# Shaping a nanobody against DsrE

## The starting interface

The target is the sulfur reduction protein DsrE from the Asgard group, possibly a single domain of it.

Target sequence: MEMERVLIIFRKGPYGHINSLEGIRIAQGLLVLDVEADAVFIDDGVFNLVKDQNPTGIGHHSVMGALEAMHRYDIPIFACKQSMQKRGLTIEDIDPALEVKVISLEELSDLLLQAEATIAL

Starting nanobody: QVQLVESGGGLVQAGGSLRLSCAASGFTGSILIMAWYRQAPGKEREWVAAILPRSGYIKYADSVKGRFTISRDNAKNTVYLQMNSLKPEDTAVYYCYVLSSSDYWGQGTQVTVSA

Here is the predicted structure of the unmutated complex.
């Protein structure tokens, strides 16, 4: 019996940080319900994945901690390649500890087709 | 203040039905998950049914699938659990659960199913 999968779509950057934290909280809650979750970051959402490079400044540190927890619970983290390219981001900008998979639009379509439900933030 | 008020529990014979209600009030943040859990004597609390209001996604535990139905009334922030074809194994305290800015639990309502 295959586990049900839910795709959580993060469209807003760190300045909409409450929405990103809500999505992460949903993903963690789904695991308690024995539901697999995938997290995909598109559009401005890709900015949530950028390393915090200022050790003395305030960044999106609370979002990064939640992302690390999500990764530790084996929730896959995806980033849309086209969204990154449009925003001048490369894999070098992404926190390597998160093991983010950069995916094509075709791969994103596959995630959508496999999902039992989608939650767009 | 956040309040979760359960009702509808009671004593019923096997094969019977009960409908639980949970009225949710006082939330300032989004309601992310609404669920029913149950705890039988000497056992751990386990989830029974859940609904994600934003997407309408619903999941049931295998033990209740086909017998229980979760639903909600958006206008009243009320979640229901219709329990049909009840078995003695369904005897437990049933708790309403809401995930929002934090985890919130109701006080529980007793369901007892006699043979």
């Amino acid at each position: 019996m295959e586990m049900e999968r839910v795709l959580i779509i993060f469209r807003k950057g760190p300045y909409g940080h409450i929405n990103s934290l809500e999505g992460i909280r949903i993903a963690q809650g789904l695991l308690v319900l024995d539901v697999e979750a995938d997290a995909v970051f598109i559009d401005d959402g890709v900015f949530n994945l950028v390393k915090d490079q200022n050790p003395t400044g305030i960044g999106h540190h609370s979002v990064m901690g939640a992302l690390e927890a999500m990764h530790r619970y084996d929730i896959p983290i995806f980033a849309c390649k086209q969204s990154m390219q449009k925003r001048g981001l490369t894999i070098e900008d992404i926190d390597p500890a998160l093991e983010v998979k950069v995916i094509s639009l075709e791969e994103l379509s596959d995630l959508l087709l496999q999902a039992e439900a989608t939650i767009a933030l | 203040q956040v309040q979760l008020v359960e009702s509808g529990g009671g004593l019923v014979q096997a094969g019977g039905s009960l409908r639980l209600s949970c009225a949710a009030s006082g939330f300032t943040g989004s309601i992310l998950i609404m669920a029913w859990y149950r705890q039988a004597p000497g056992k751990e609390r386990e989830w029974v049914a859940a609904i994600l209001p934003r997407s309408g996604y619903i999941k049931y535990a295998d033990s209740v699938k086909g017998r229980f139905t979760i639903s909600r009334d958006n206008a009243k922030n009320t979640v229901y659990l219709q329990m049909n074809s009840l078995k003695p194994e369904d005897t437990a305290v049933y708790y309403c659960y809401v995930l929002s800015s934090s985890d919130y639990w109701g006080q529980g309502t007793q369901v007892t199913v006699s043979a």

All structures and changes in binding described here come from computation, and none has been measured. Residues are numbered sequentially along each chain, without an antibody numbering scheme.

The nanobody lies across a helical stretch of the target. Among its binding loops, CDR1 sets Leu32 and Ile33 against that stretch, while CDR3 meets target Arg25. Framework Trp47 and CDR2's Ala50 rest on target Leu33, and CDR2 extends to the neighbouring strands. Each step makes replacements in the working design, the best nanobody so far, and is judged against it.

## CDR2 at the target's strands

What does Tyr57→Arg do in CDR2? It is predicted to be damaging. The tyrosine hydrogen-bonds to target Glu4 and lies against target Val6, Val35 and Ala117, whereas the arginine variant cannot be placed reliably. A flexible, charged chain probably suits this largely nonpolar patch less well than a ring.

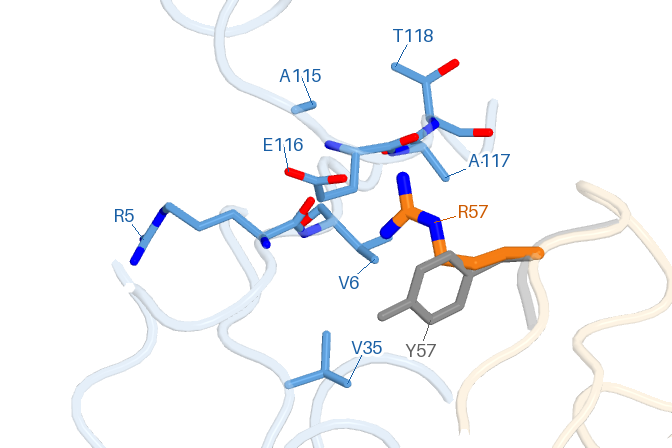
Tyr57→Arg overlaid on the earlier pose, with the old side chain gray, the new one orange and target residues, including Val6, Val35 and Ala117, blue. Throughout, dashed lines are the polar contacts of just the one model drawn; only those that persist from model to model count as bonds in the text.

And Tyr57→Lys? Computed binding goes down, and no dependable pose emerges. Lysine could in principle pair with target Glu4, but that possibility apparently does not compensate for losing tyrosine's broad face and hydroxyl.

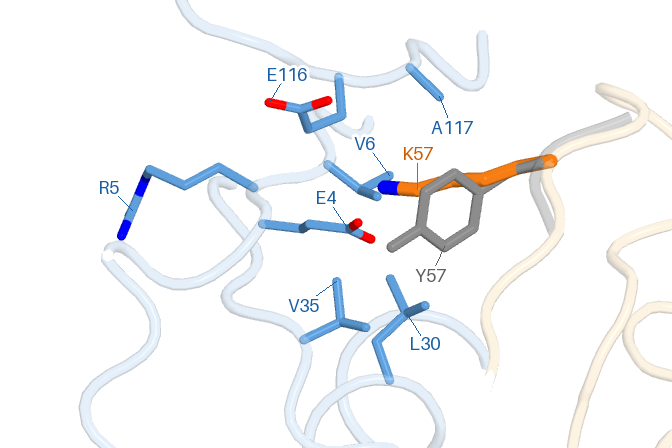
Tyr57→Lys overlaid on the earlier pose, near target Glu4, Val6, Val35 and Ala117.

## The loops along the helical face

How does Ile33→Thr fare in CDR1? The modelled interface deteriorates. Isoleucine covers target Gly29 and Leu33, while the variant's contacts are uncertain. Glycine leaves room on a helix surface, which the smaller, more polar threonine may fill poorly.

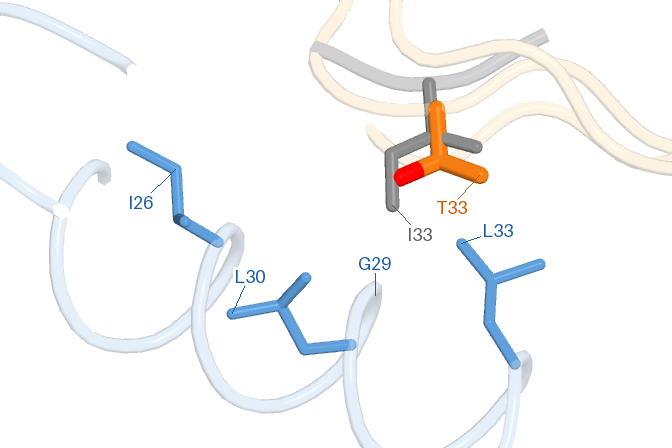
Ile33→Thr beside target Ile26, Gly29, Leu30 and Leu33.

What follows from Ser100→Asp in CDR3? The replacement is predicted to be damaging. Serine hydrogen-bonds to target Arg25 through its backbone, which aspartate could also do. With no trustworthy pose for the variant, the contacts leave this loss unexplained.

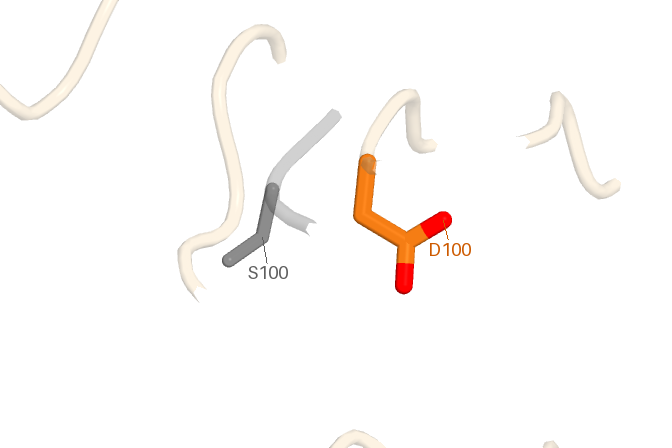
Ser100→Asp, with no target residue near enough to be drawn.

What about Leu52→Gln in CDR2 together with Ser100→Arg in CDR3? Computed binding falls, and the nanobody's placement becomes unclear. Leu52 normally touches target Leu30, and Ser100 bonds to target Arg25. A polar amide on a greasy surface could be responsible, as could neighbouring positive charges.

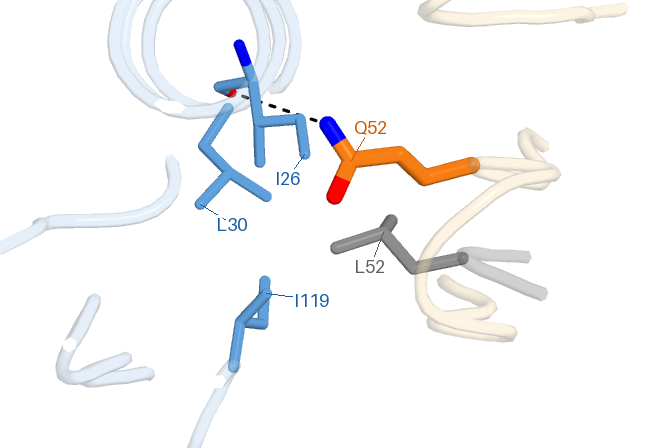
Leu52→Gln beside target Ile26, Leu30 and Ile119.

How do Leu32→Phe in CDR1 and Leu99→Asp and Ser101→Asp in CDR3 combine? The modelled interface deteriorates, leaving no reliable pose. Beforehand, Leu32 fits against target Glu22, Arg25 and Ile26, Leu99 leans on that arginine, and Ser101 grazes it. The ring may crowd the helix, or the acids may sacrifice nonpolar contact; this step cannot separate the two.

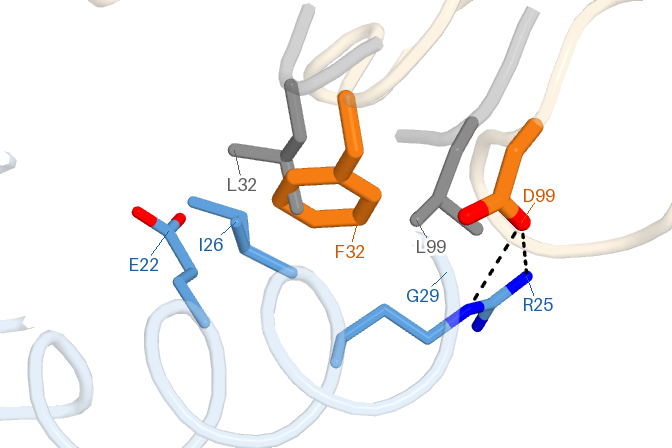
Leu32→Phe and Leu99→Asp with target Glu22, Arg25, Ile26 and Gly29.

## CDR2 from target Leu33 to Ile119

What happens with Ser55→Asp and Tyr57→Leu, both in CDR2? The pair is predicted to be damaging, and its contacts cannot be assigned. Ser55 only brushes target Thr118 and Ile119. Leucine keeps position 57 nonpolar but cannot hydrogen-bond to target Glu4, which may matter, although the added aspartate could also be at fault.

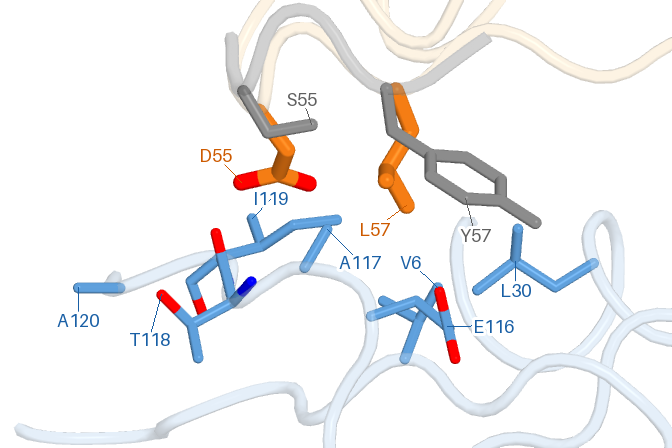
Tyr57→Leu and Ser55→Asp overlaid on the earlier pose, near target Val6, Leu30, Thr118 and Ile119.

What does Lys59→His do at the end of CDR2? Computed binding goes up sharply, and His59 enters the working design. Lysine hydrogen-bonds to the backbone of target Leu33 and Asp34 and touches target Val35. Histidine keeps the Leu33 bond and Val35 contact while also nestling against target Glu4 and Leu33.

Elsewhere, binder Trp47 gains contact with target Asp34, and binder Ser100 loses its bond to target Arg25. The compact ring's fit seems to outweigh the lost hydrogen bonds.

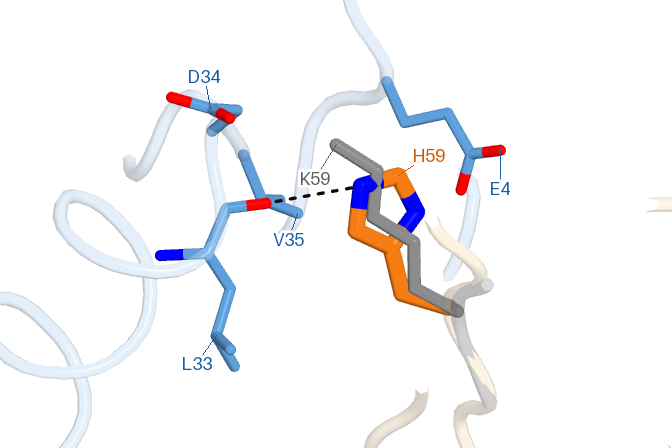
Lys59→His among target Glu4, Leu33, Asp34 and Val35.

Where do Ala50→His and Ser55→Ile in CDR2, with Ser101→Gly in CDR3, lead? The modelled interface deteriorates badly, with no credible placement. Ala50 sits against target Leu33, whereas both serines hardly reach the target. Histidine may be too large for alanine's space, but the other replacements remain possible causes.

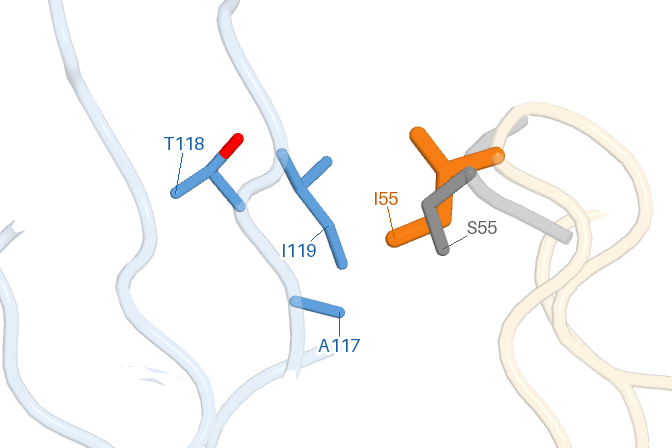
Ser55→Ile overlaid on the earlier pose, beside target Ala117, Thr118 and Ile119.

How does CDR2 take Leu52→Ile, Ser55→Ala and His59→Lys? Together they are predicted to be very damaging. Ile52 retains contact with target Leu30, and both it and Ala55 reach target Ile119. Lys59 forms a salt bridge with target Glu4 but gives up histidine's hold on target Leu33, and binder Trp47 no longer rests against target Asp34. Losing histidine is a plausible cause, given its earlier effect alone.

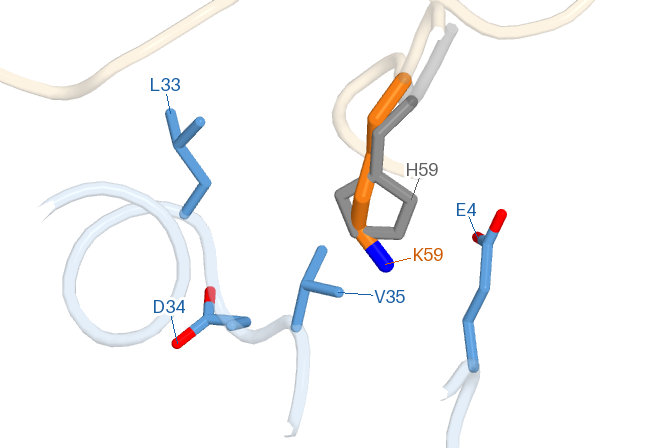
His59→Lys with target Glu4, Leu33, Asp34 and Val35.

What comes of Arg54→Ile in CDR2? It is predicted to be tolerated, with little change, and is not kept. In the working design, arginine forms a salt bridge with target Glu22 and lies along target Ile119 and Leu121. Isoleucine merely skims those nonpolar residues and target Ile26, suggesting that arginine's contacts bring little net benefit.

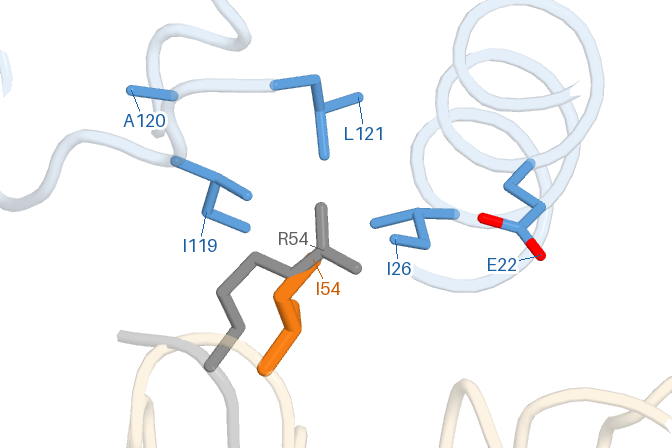
Arg54→Ile near target Glu22, Ile26, Ile119 and Leu121.

What is the effect of Ser55→Ala in CDR2 with Ser101→Gly in CDR3? Computed binding drops steeply, and the pose becomes uncertain. The serines' faint contacts, with target Thr118 and Ile119 and with target Arg25 respectively, do not explain this. Glycine might loosen CDR3, but neither replacement is isolated.

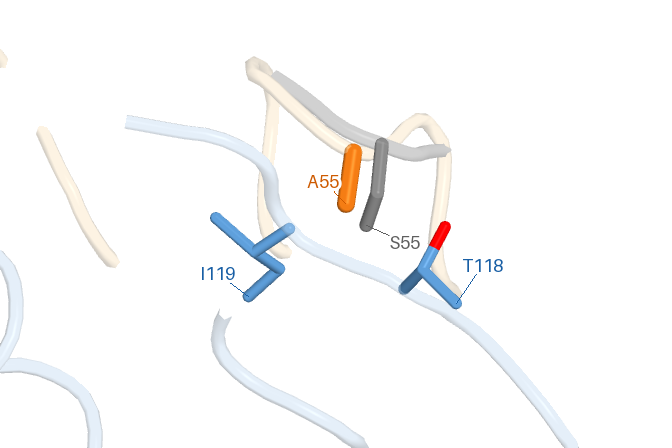
Ser55→Ala beside target Thr118 and Ile119.

## Around target Glu22 and Arg25

How do Ser30→Tyr in CDR1 and Leu52→Phe in CDR2 fare? The modelled interface deteriorates greatly. Where serine scarcely meets target Glu22, tyrosine hydrogen-bonds to it and touches target Arg25. Phe52 extends leucine's contact with target Leu30 to target Ile26 and Gly29.

However, the nanobody shifts. Its Leu32 leaves target Glu22 and Ile26, its Trp47 trades a hydrogen bond with target Asp34 for contact with target Val35, and its Arg54 approaches the like-charged target Arg25. The larger rings seem to gain local contacts at the expense of overall fit.

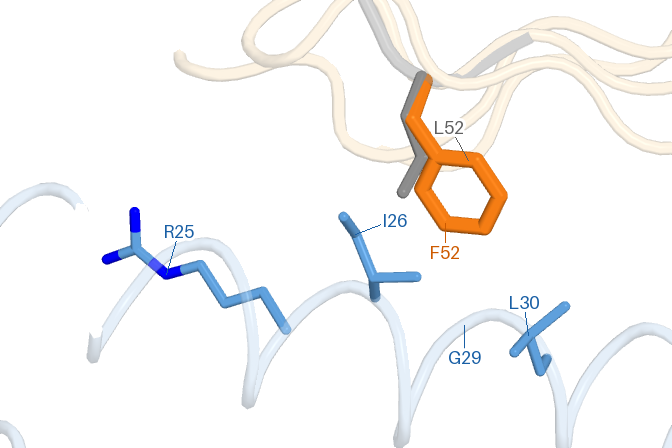
Leu52→Phe with the old binder overlaid on the new pose, near target Arg25, Ile26, Gly29 and Leu30.

What about Ser101→Ala alone in CDR3? Computed binding stays about level, so serine remains. A glancing contact with target Arg25 becomes a hydrogen bond from alanine's backbone. The serine hydroxyl appears dispensable here.

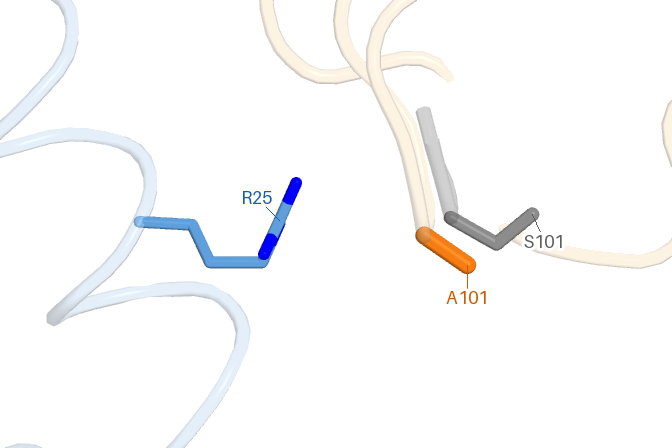
Ser101→Ala beside target Arg25.

What happens when Arg54→Ile in CDR2 accompanies Leu99→Met in CDR3? The pair is predicted to be advantageous, and both join the working design. Ile54 again forfeits the salt bridge to target Glu22. Methionine, like leucine, lies against target Arg25, which now also gains a backbone hydrogen bond from binder Ser100 and a salt bridge with binder Asp103.

Since Arg54→Ile alone changes little, methionine probably contributes, by itself or in combination. Its flexible, unbranched chain may let CDR3 settle around the target's arginine.

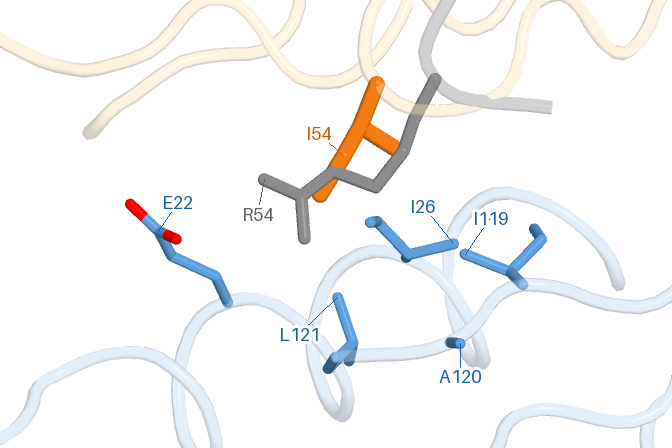
Arg54→Ile with target Glu22, Ile26, Ile119 and Leu121.

## Around target Leu30 and Leu33

What results from Gly56→Gln and His59→Lys in CDR2, plus Asp103→Ser in CDR3? Computed binding goes down heavily, with no convincing pose. Gly56 has no lasting target contact, though it may help the loop turn. The step also removes histidine's fit against target Leu33 and the charge that pairs with target Arg25, so several losses may add up.

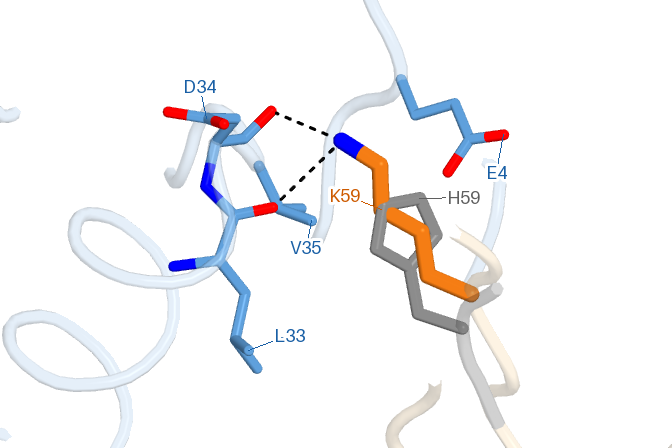
His59→Lys near target Glu4, Leu33, Asp34 and Val35.

And His59→Lys by itself? It is predicted to be damaging. Lysine bonds to the backbone of target Leu33 and Asp34 but lacks the ring's packing against target Glu4 and Leu33. Binder Trp47 gains a bond to the backbone of target Val32, while binder Ile33 loses touch with target Leu33. Again, close fit seems worth more here than extra hydrogen bonds.

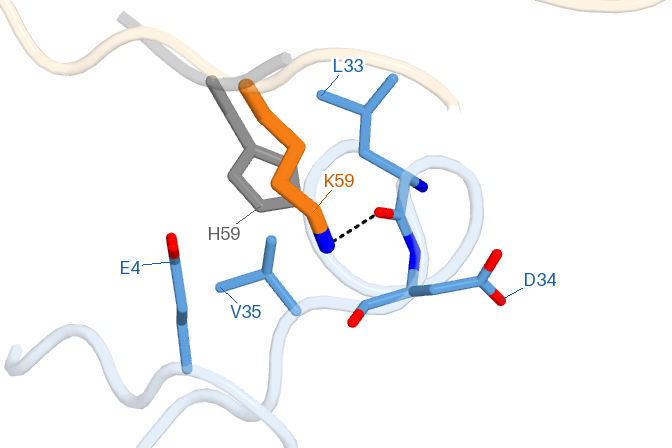
His59→Lys among target Glu4, Leu33, Asp34 and Val35.

How does Leu52→Trp fare in CDR2? The modelled interface deteriorates severely. Leucine rests on target Leu30, whereas the tryptophan variant has no well-defined placement. Together with the shift in the Phe52 variant, this suggests too little room for an aromatic ring.

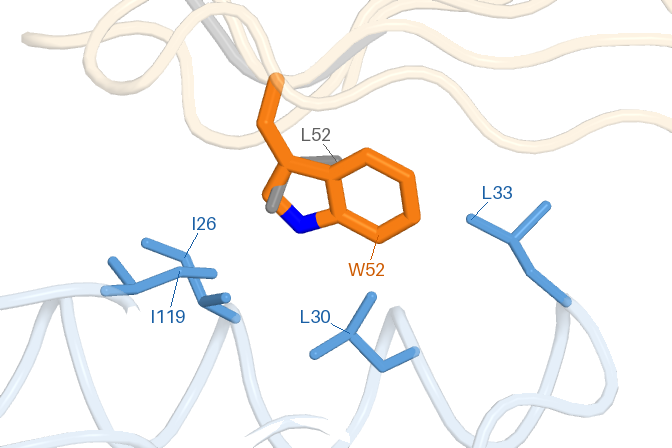
Leu52→Trp overlaid on the earlier pose, near target Ile26, Leu30, Leu33 and Ile119.

What do Gly29→Ser in CDR1, Leu52→Ile in CDR2 and Ser100→Thr in CDR3 do together? The modelled interface improves, and all are carried forward. Binder position 29 makes no consistent contact before or after, and Thr100 preserves the backbone bond to target Arg25. Ile52 keeps target Leu30 and adds target Ile26 and Ile119.

Isoleucine's branching may spread across this nonpolar patch without extra bulk. Its contribution is not isolated, however, and it also appears in the earlier, very damaging combination with Ala55 and Lys59.

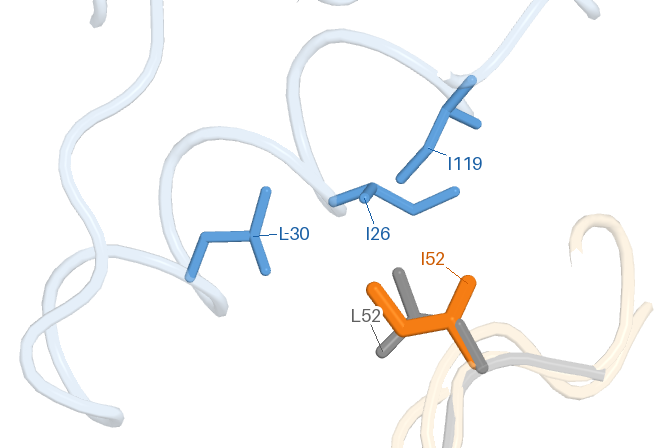
Leu52→Ile against target Ile26, Leu30 and Ile119.

## The whole interface

The best design overall carries Gly29→Ser, Leu52→Ile, Arg54→Ile, Lys59→His, Leu99→Met and Ser100→Thr. Its computed binding is far better than that of the starting nanobody, and its interface is modelled with confidence.

Final nanobody: QVQLVESGGGLVQAGGSLRLSCAASGFTSSILIMAWYRQAPGKEREWVAAIIPISGYIHYADSVKGRFTISRDNAKNTVYLQMNSLKPEDTAVYYCYVMTSSDYWGQGTQVTVSA

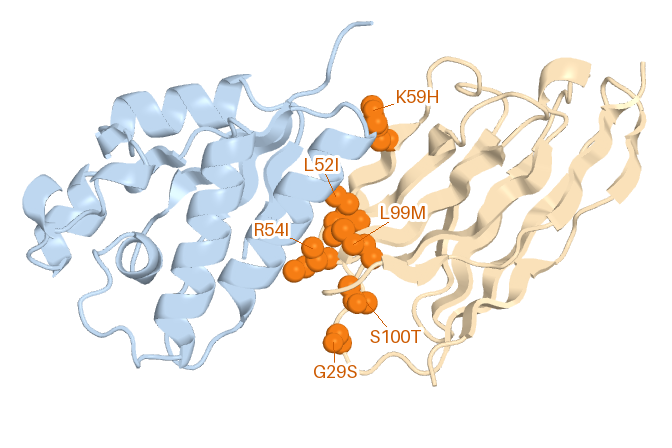
The final complex, with the target pale blue, the binder pale orange and side chains that differ from the start shown as orange spheres.

## What this target wants from a binder

The predictions favor close nonpolar coverage of the target's helical face by binder Leu32, Ile33, Trp47 and Ala50, with a medium-sized aliphatic residue at 52, isoleucine in the best design. Alongside, they favor rings that both pack and hydrogen-bond: tyrosine at binder position 57 and, most clearly, histidine at 59. Around target Arg25, the preferred arrangement combines binder Met99, backbone bonds from Thr100 and Ser102, and the negative charge of Asp103. Binder position 54 tolerates isoleucine, and 101 tolerates alanine.

In the binder, the predictions argue against positive side chains at 57, lysine at 59, threonine at 33, aspartate at 100 and large rings at 52. Bulk at 50, replacements at 55 and glycine at 101 also warrant caution, though they appear only in combinations. Across these models, an added hydrogen bond or salt bridge seems to offer little when the surrounding fit is disturbed.